# Tuning a minibinder against a Paenibacillus beta-lactamase superfamily protein

The target is a beta-lactamase superfamily domain-containing protein from Paenibacillus tianmuensis.

Target sequence, possibly a single domain: MQVTILGYWGGYPSAGGATAGYLVTTDEGQILLDCGSGVMSRLPYHTSVERLSGVILSHLHHDHMADIGILQYAAVGALRTNRMSERLKLFAPEEPSDMLVKLHGPHSDITPIRPDLKVRLAGADIEFVPVEHTISCFAVKSRTKARSSSIRAIPRIANR

Starting binder: MRVKRIYRDEDGSFIIEFSNGNRVRVKIDLERGEVPVIPEGPLIPVVTIDIDYHDGRPSVRAKVH

A model of the two together, with the target as the first chain:
């Protein structure tokens, strides 16, 4: 299992930096955790939109989602050129609802995050842990089989 | 920027220390199936962290981009 830290700044980055973005790579696929400012300038060095099993937005502040619209444009391109056959799988909190609505389009299948939501992405079982914030926010928790000789765990990314 | 060293902390976490003194902490909780990845410091490079298990023994490698 690999974790690529694409960005980690809260609020806004220093020069040449990026806000929140983590690429998780397993034997079965890839998950993008947050898509903040500068993430789309870095992500193409490591993967492409059609290789993502899913995208998870921990919360709907700009520093965790600023580049999501550009990733969604990349999904349009991949769908039109048959590099991608299914819409981008996007997981986002339900609130603020005006921000969630702006993510909708023909490029993305959006699943609202609720405290009881459980999903399987890239071969891992994903759970969402509510955390205290000014808007709806979730820490991502994954579970893999712990008793095999090859244990695979997806990292939990702390909320900022 | 480069990886200076990787070592185990007192709590059993892996610490990835960069040449600028900033760090990434990798906590491995096999019972919960969780691997928290925690940047520590203001100047963490773009880094790929490879987390492997062999015979229940975790190992961590890192590559700066």
């Amino acid at each position: 299992m690999q974790v690529t830290i694409l960005g980690y700044w809260g609020g806004y980055p220093s020069a040449g930096g990026a806000t929140a973005g983590y690429l998780v790579t397993t034997d079965e696929g890839q998950i993008l955790l947050d898509c903040g400012s500068g993430v789309m300038s870095r992500l193409p060095y490591h993967t492409s939109v059609e290789r993502l099993s899913g995208v998870i937005l921990s919360h709907l502040h700009h520093d965790h989602m600023a580049d999501i619209g550009i990733l969604q444009y990349a999904a349009v391109g991949a769908l039109r050129t048959n590099r991608m056959s299914e819409r981008l799988k996007l997981f986002a909190p339900e609130e603020p609802s005006d921000m969630l609505v702006k993510l909708h389009g023909p490029h993305s299948d959006i699943t609202p995050i609720r405290p009881d939501l459980k999903v399987r992405l890239a071969g891992a079982d994903i759970e969402f842990v509510p955390v205290e914030h000014t808007i709806s926010c979730f820490a991502v928790k994954s579970r893999t089989k712990a008793r095999s000789s090859s244990i695979r765990a997806i990292p939990r990314i702390a909320n900022r | 920027m480069r990886v200076k060293r990787i070592y185990r902390d007192e709590d059993g976490s892996f610490i990835i220390e960069f040449s600028n003194g900033n760090r990434v902490r990798v906590k491995i909780d096999l019972e919960r199936g969780e691997v928290p990845v925690i940047p520590e410091g203001p100047l963490i490079p773009v880094v790929t962290i490879d987390i492997d298990y062999h015979d229940g023994r975790p190992s961590v490698r890192a590559k700066v981009h």

All structures and outcomes here are computed rather than measured, and real binding may differ.

1. The first trial puts phenylalanine in place of the binder's Glu34, Leu43 and His65, and glutamate in place of Val47. Glu34 forms salt bridges with the target's Lys141 and Arg156, Leu43 hydrogen-bonds through its backbone to target Tyr8, Val47 pairs backbone to backbone with target Ile5, and His65 rests on target His46. The variant is predicted to fall far short of the reference, meaning the best design so far. The binder shifts, the salt bridges vanish, and Glu47 trades Ile5 for a backbone hydrogen bond to target Arg42. A charge beside greasy Ile5 may be costly, but no mutation can be singled out.

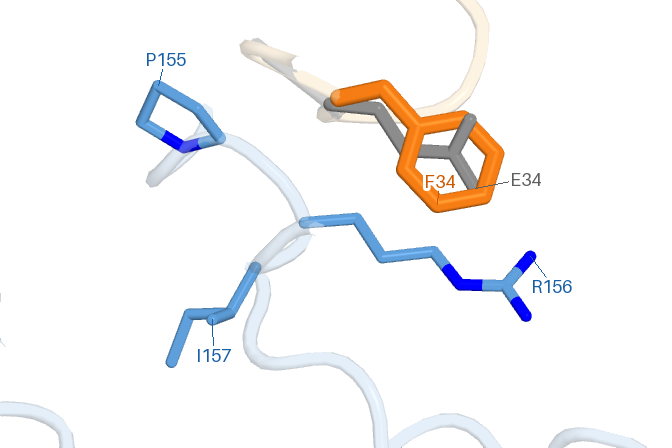
Phenylalanine in place of Glu34 near target Pro155, Arg156 and Ile157, with the old binder overlaid on the new pose, the old side chain gray, the new one orange and target residues blue. Only one of the repeated predictions is pictured each time, with dashes for its possible hydrogen bonds; the description keeps to bonds found in a majority of the models.

2. Lysine goes in place of the binder's Pro36, glutamine in place of Pro39, valine in place of Ile51 and phenylalanine in place of Tyr53. On the target, these residues respectively graze Arg156, lean on Tyr8, pair with Met1 and sit against Ile151. This binder is expected to bind far more weakly than the reference. No reliable placement emerges, so there are no new contacts to read. Losing proline's ring against Tyr8 is one possible cause.

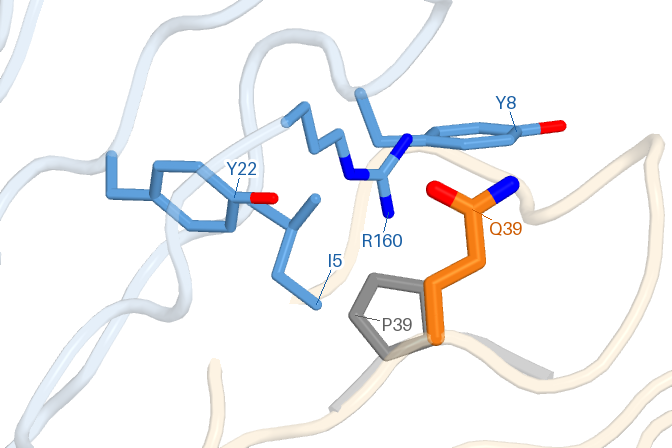
Glutamine in place of Pro39, overlaid on the earlier pose near target Ile5, Tyr8 and Tyr22.

3. Next come asparagine in place of the binder's Gly33, phenylalanine in place of Pro39, glutamine in place of Gly41 and glutamine in place of Asp50. Gly33 has no lasting contact, Pro39 and, faintly, Gly41 meet target Tyr8, and Asp50 lies against target Gln2. It would seem that these mutations leave predicted affinity much lower. The model cannot settle on a complex. Glycine and proline shape the backbone in unusual ways, so replacing them may distort the approach to Tyr8.

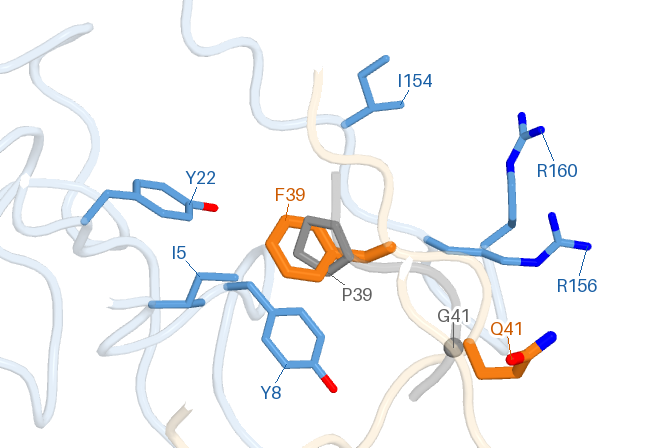
Phenylalanine in place of Pro39 and glutamine in place of Gly41, near target Ile5, Tyr8 and Tyr22.

4. The binder takes valine in place of Arg32, leucine in place of Glu34, glutamate in place of Val47 and alanine in place of Ile49. Arg32 brushes target Lys141, a salt-bridge partner of Glu34, while Val47 and Ile49 pair with the target strand at Ile5 and Val3. In the prediction, this set badly underperforms the reference. Its position on the target is uncertain. Glutamate and alanine are less suited to strands than valine and isoleucine, which could weaken the pairing, and the acid at position 34 is gone too.

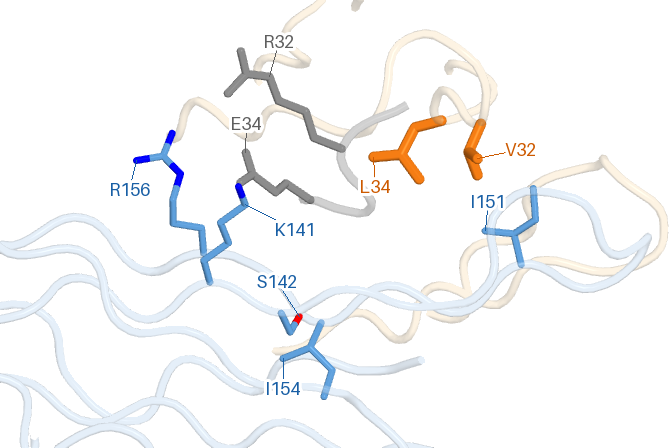
Leucine in place of Glu34 and valine in place of Arg32, overlaid on the earlier pose near target Lys141 and Arg156.

5. This trial puts arginine in place of the binder's Lys27, a strand residue with no regular target partner. The result is predicted to bind about as strongly as the reference. Arg27 finds no partner either, and keeping the same charge at an unengaged position probably changes little. The mutation is set aside.

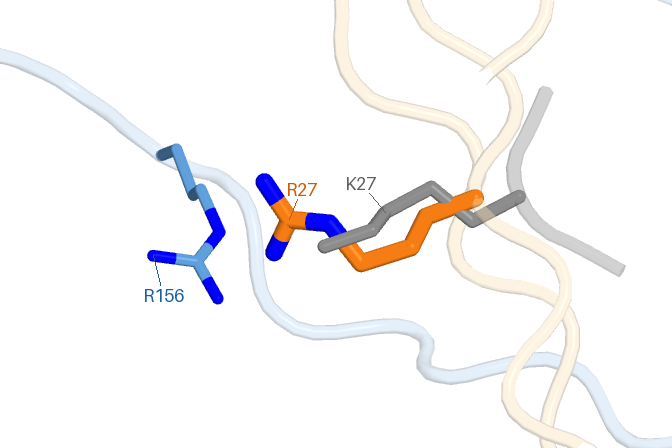
Arginine in place of Lys27, with target Arg156.

6. Here the binder has aspartate in place of Glu34, glutamine in place of Pro42, arginine in place of Val46 and tryptophan in place of Ile49. Glu34 bridges to target Lys141 and Arg156, Pro42 engages target Tyr8 and Trp9, Val46 rests on target Arg42, and Ile49 pairs with target Val3. Computed affinity appears to drop steeply. No trustworthy pose results. The new arginine could repel the target's Arg42 and tryptophan could crowd the paired strands, though neither idea is tested alone.

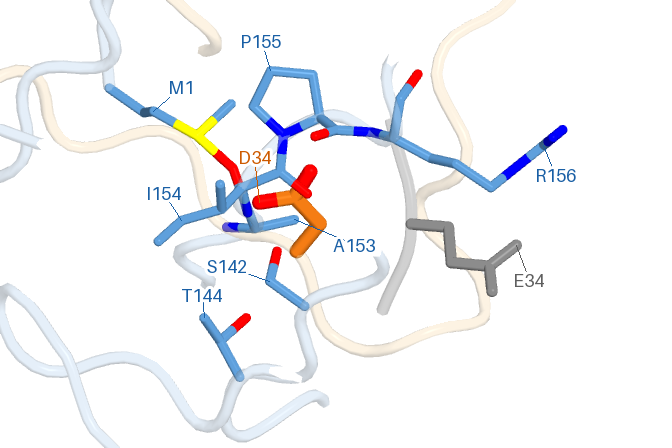
Aspartate in place of Glu34, overlaid on the earlier pose near target Ala153, Ile154, Pro155 and Arg156.

7. Arginine in place of the binder's unengaged Lys27 returns, now with serine in place of Asp50, which lies against target Gln2. The pair is predicted to outperform the reference. Ser50 hydrogen-bonds to Gln2, while Arg27 still has no steady contact. Since arginine alone made no clear difference, serine is the likely source of the gain, perhaps because a small, neutral hydroxyl suits glutamine's amide here. Both mutations are carried forward.

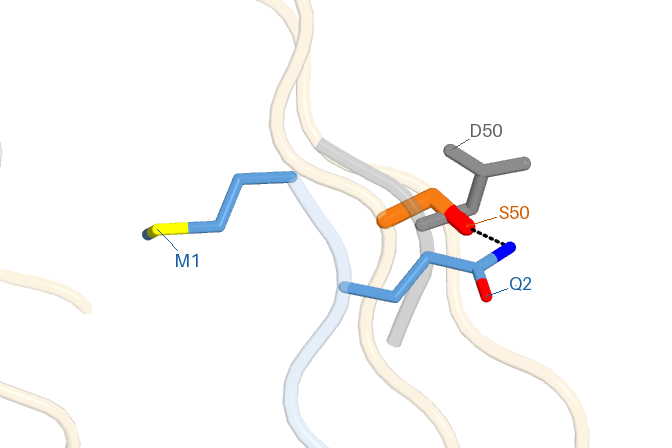
Serine in place of Asp50, beside target Met1 and Gln2.

8. Isoleucine goes in place of the binder's Val47, which both pairs with target Ile5 and presses against it. This binder is expected to bind more weakly than the reference. Ile47 keeps the same interactions, so the contacts do not explain the loss. There may simply be little room for an extra carbon, and valine stays.

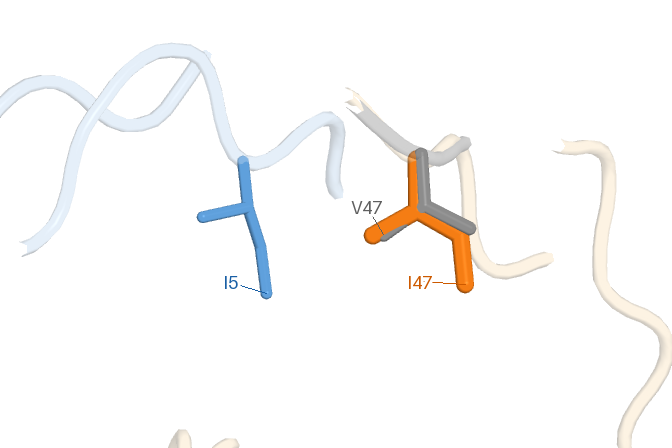
Isoleucine in place of Val47, beside target Ile5.

9. The mutation here is serine in place of the binder's Pro36, a strand residue that only skims target Ser150 in the current reference. It would seem to leave predicted affinity higher. Ser36 makes no consistent target contact, so the benefit looks indirect. Proline lacks a backbone NH and restricts the chain, and removing it may let the strand settle. This design becomes the reference.

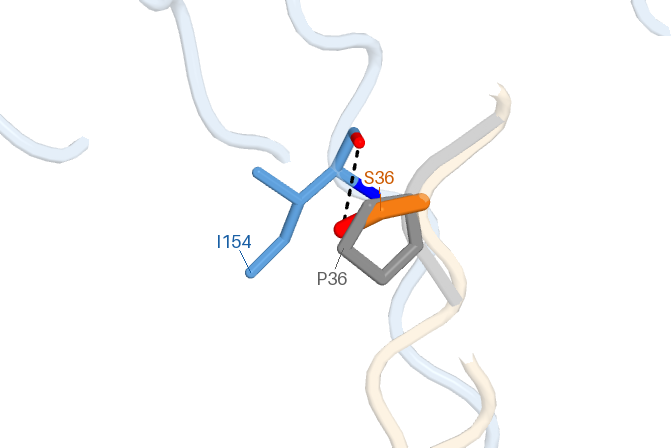
Serine in place of Pro36 near target Ile154, with the old binder overlaid on the new pose.

10. Phenylalanine goes in place of the binder's Val46, a loop residue resting on Arg42 in a target helix. The variant underperforms the reference in the prediction. Its ring reaches the target's Thr4, Leu6, Arg42, Tyr45 and His46, but the binder moves. Binder Val35 and Leu43 pick up new contacts, while Val37 leaves target Ile5 and Val35 leaves target Ala153. The bulky ring seems to gain its local contacts at the expense of the overall fit.

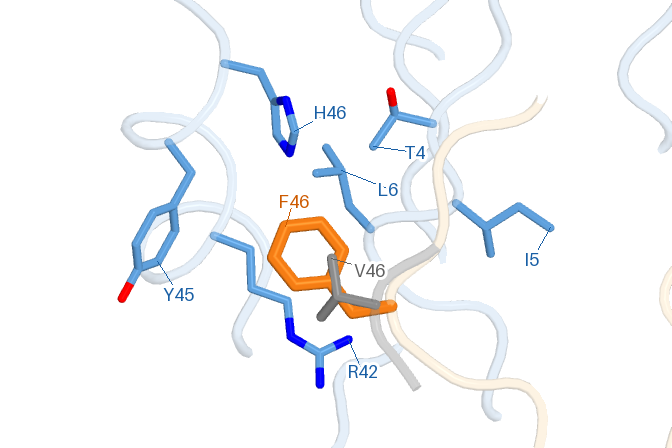
Phenylalanine in place of Val46, among target Thr4, Leu6, Arg42, Tyr45 and His46.

11. This trial has leucine in place of the binder's Gly33, which lightly touches the target from Ile151 to Ala153. The binder is predicted to hold on about as well as the reference. Leu33 lies against target Arg143 and Ser148 and pairs its backbone with target Ser150. These polar neighbors may offer a greasy side chain little reward, and glycine is retained.

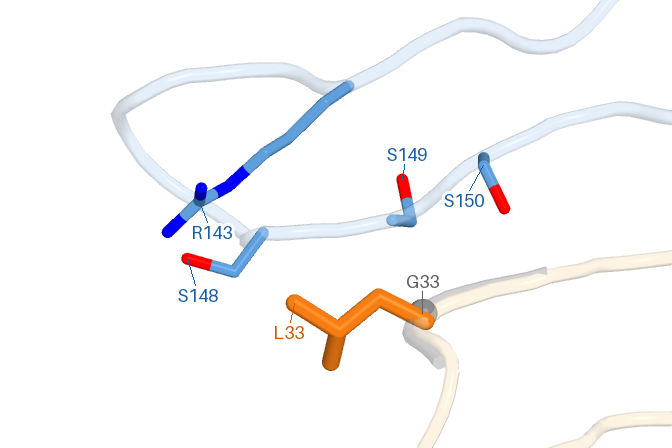
Leucine in place of Gly33 near target Arg143, Ser148 and Ser150, with the old binder overlaid on the new pose.

12. The binder receives tyrosine in place of Val24, asparagine in place of both Glu34 and Val37, and alanine in place of Pro42. Val24 and Val37 cover target Ile5, with Val37 also reaching target Val3. Glu34 now just grazes target Ala153, and Pro42 meets target Tyr8 and Trp9. Together the mutations appear to leave modelled affinity far lower. No dependable complex is found. Bulkier or more polar side chains may fit poorly over the hydrophobic Val3 and Ile5, although the causes cannot be separated.

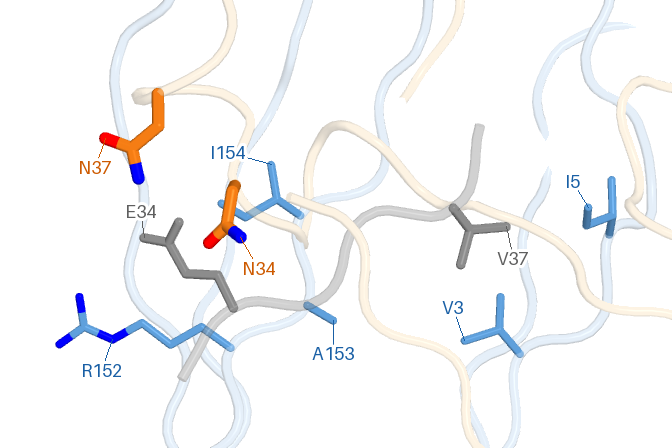
Asparagine in place of Val37 and Glu34, overlaid on the earlier pose near target Val3, Ile5 and Ala153.

13. Tryptophan goes in place of Tyr7, on the binder's first strand and without a stable target contact. The prediction has it roughly matching the reference. Trp7 also stays clear of the target, yet the pose shifts: binder Gly33 pairs with target Ser149, Glu34 forms a salt bridge with target Arg152, and Val35 loses target Ala153. That stretch of the target may accept several similarly good arrangements. The mutation is not kept.

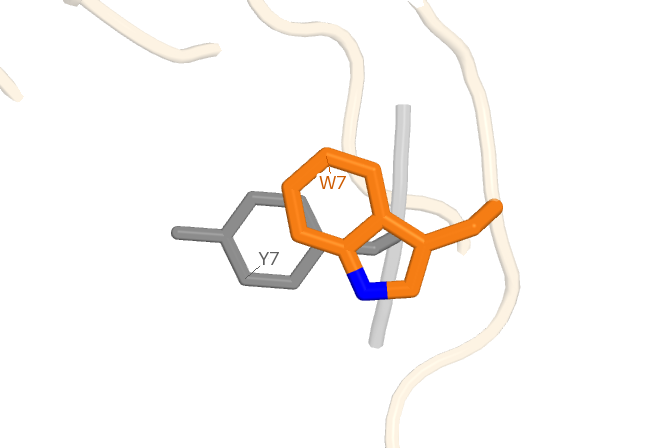
Tryptophan in place of Tyr7, with no target residue near enough to draw.

14. Now the binder has tyrosine in place of Ile44 and arginine in place of Ile49. Ile44 lies on target Tyr8 and hydrogen-bonds to it through the backbone, and Ile49 pairs with target Val3. This binder is expected to bind much more weakly than the reference. The model gives it no convincing position. A long, charged side chain near Val3 is a plausible problem, as is a large ring crowding Tyr8.

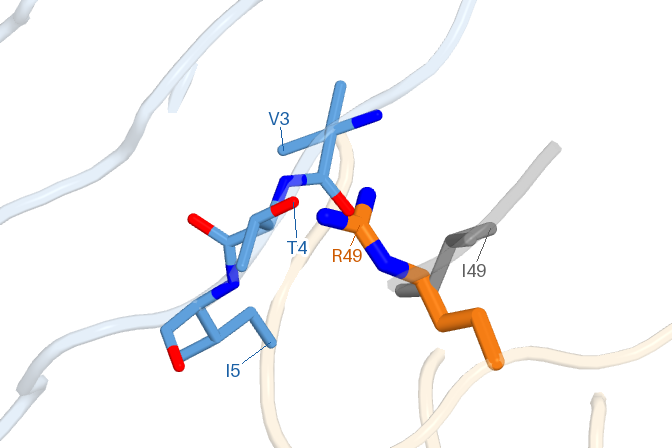
Arginine in place of Ile49, overlaid on the earlier pose near target Val3, Thr4 and Ile5.

15. This trial combines asparagine in place of the binder's Gly21, valine in place of Leu30, aspartate in place of Leu43 and arginine in place of Lys63. Only Leu43 engages the target, through a backbone hydrogen bond to Tyr8. It would seem that the set raises predicted affinity. Asp43 keeps that bond and the others remain unengaged, while binder Val35 loses target Ala153 and Pro42 loses target Trp9. The contacts do not account for the gain, and no one mutation can claim it. All four are carried forward.

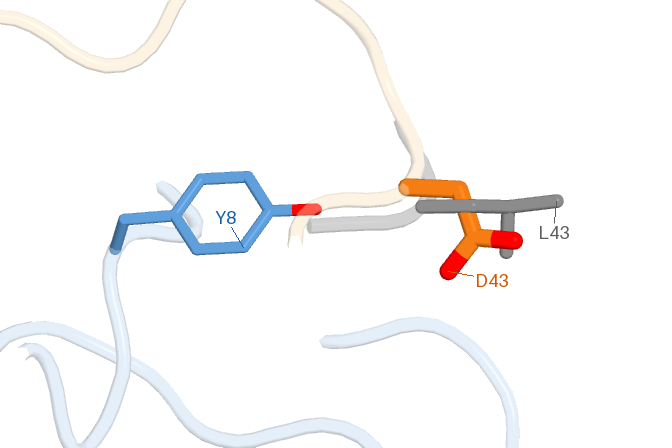
Aspartate in place of Leu43, beside target Tyr8.

16. Lysine goes in place of the binder's Glu34, which in this reference forms a salt bridge with target Lys141, and valine goes in place of Ile51, which pairs with target Met1. The variant is predicted to trail the reference by a wide margin. Val51 preserves the backbone pairing, but Lys34 loses the salt bridge and sits near the target's positive Arg152. Charge repulsion is the likelier explanation, though the smaller valine may contribute.

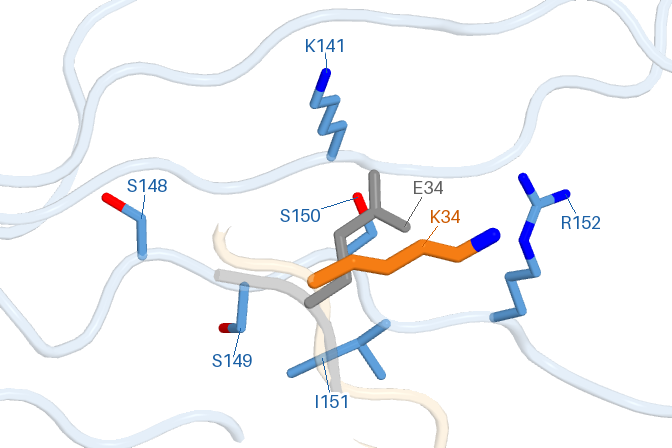
Lysine in place of Glu34, near target Lys141 and Arg152.

The best design overall comes from trial 15, and its predicted binding is far better than the start's, with a confidently modelled interface. It carries Asn21, Arg27, Val30, Ser36, Asp43, Ser50 and Arg63.

Final binder: MRVKRIYRDEDGSFIIEFSNNNRVRVRIDVERGEVSVIPEGPDIPVVTISIDYHDGRPSVRARVH

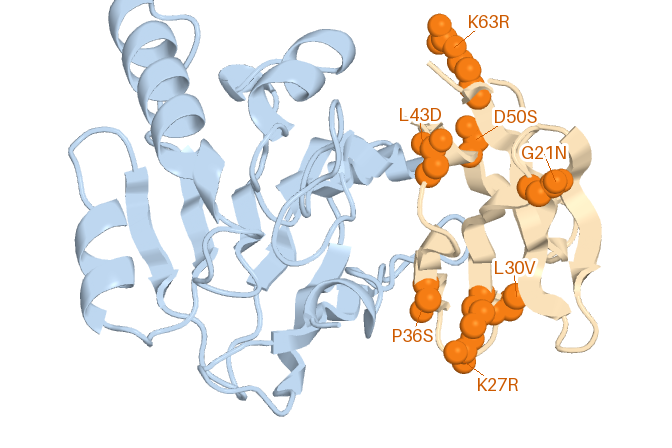
The final complex, with the target pale blue, the binder pale orange and side chains that differ from the start as orange spheres.

The predictions favor a binder that lays a strand along the target's first few residues, with Val47, Ile49 and Ile51 pairing to target Ile5, Val3 and Met1. Branched hydrophobic side chains suit these positions, and valine is preferred to isoleucine at 47. Between them, binder Thr48 and Ser50 offer small hydroxyl groups to target Thr4 and Gln2, while binder Val24 and Val37 cover the neighboring hydrophobic patch.

Target Tyr8 is another anchor, held by the backbone of binder residues 42 to 44 and by the nonpolar Pro39 and Ile44. Position 43 works through its backbone and accepts aspartate. The model also favors a compact valine at binder position 46 against target Arg42, and serine over proline at binder position 36. Glutamate at binder position 34 appears to suit the basic region around target Lys141, although it was never changed alone.

The predictions argue against extra bulk at binder positions 46 and 47 and, less directly, against charges at 47 or 49 and a positive charge at 34. Added contacts are no guarantee of a better design, and they count for little in these predictions when the rest of the binder must move to make them.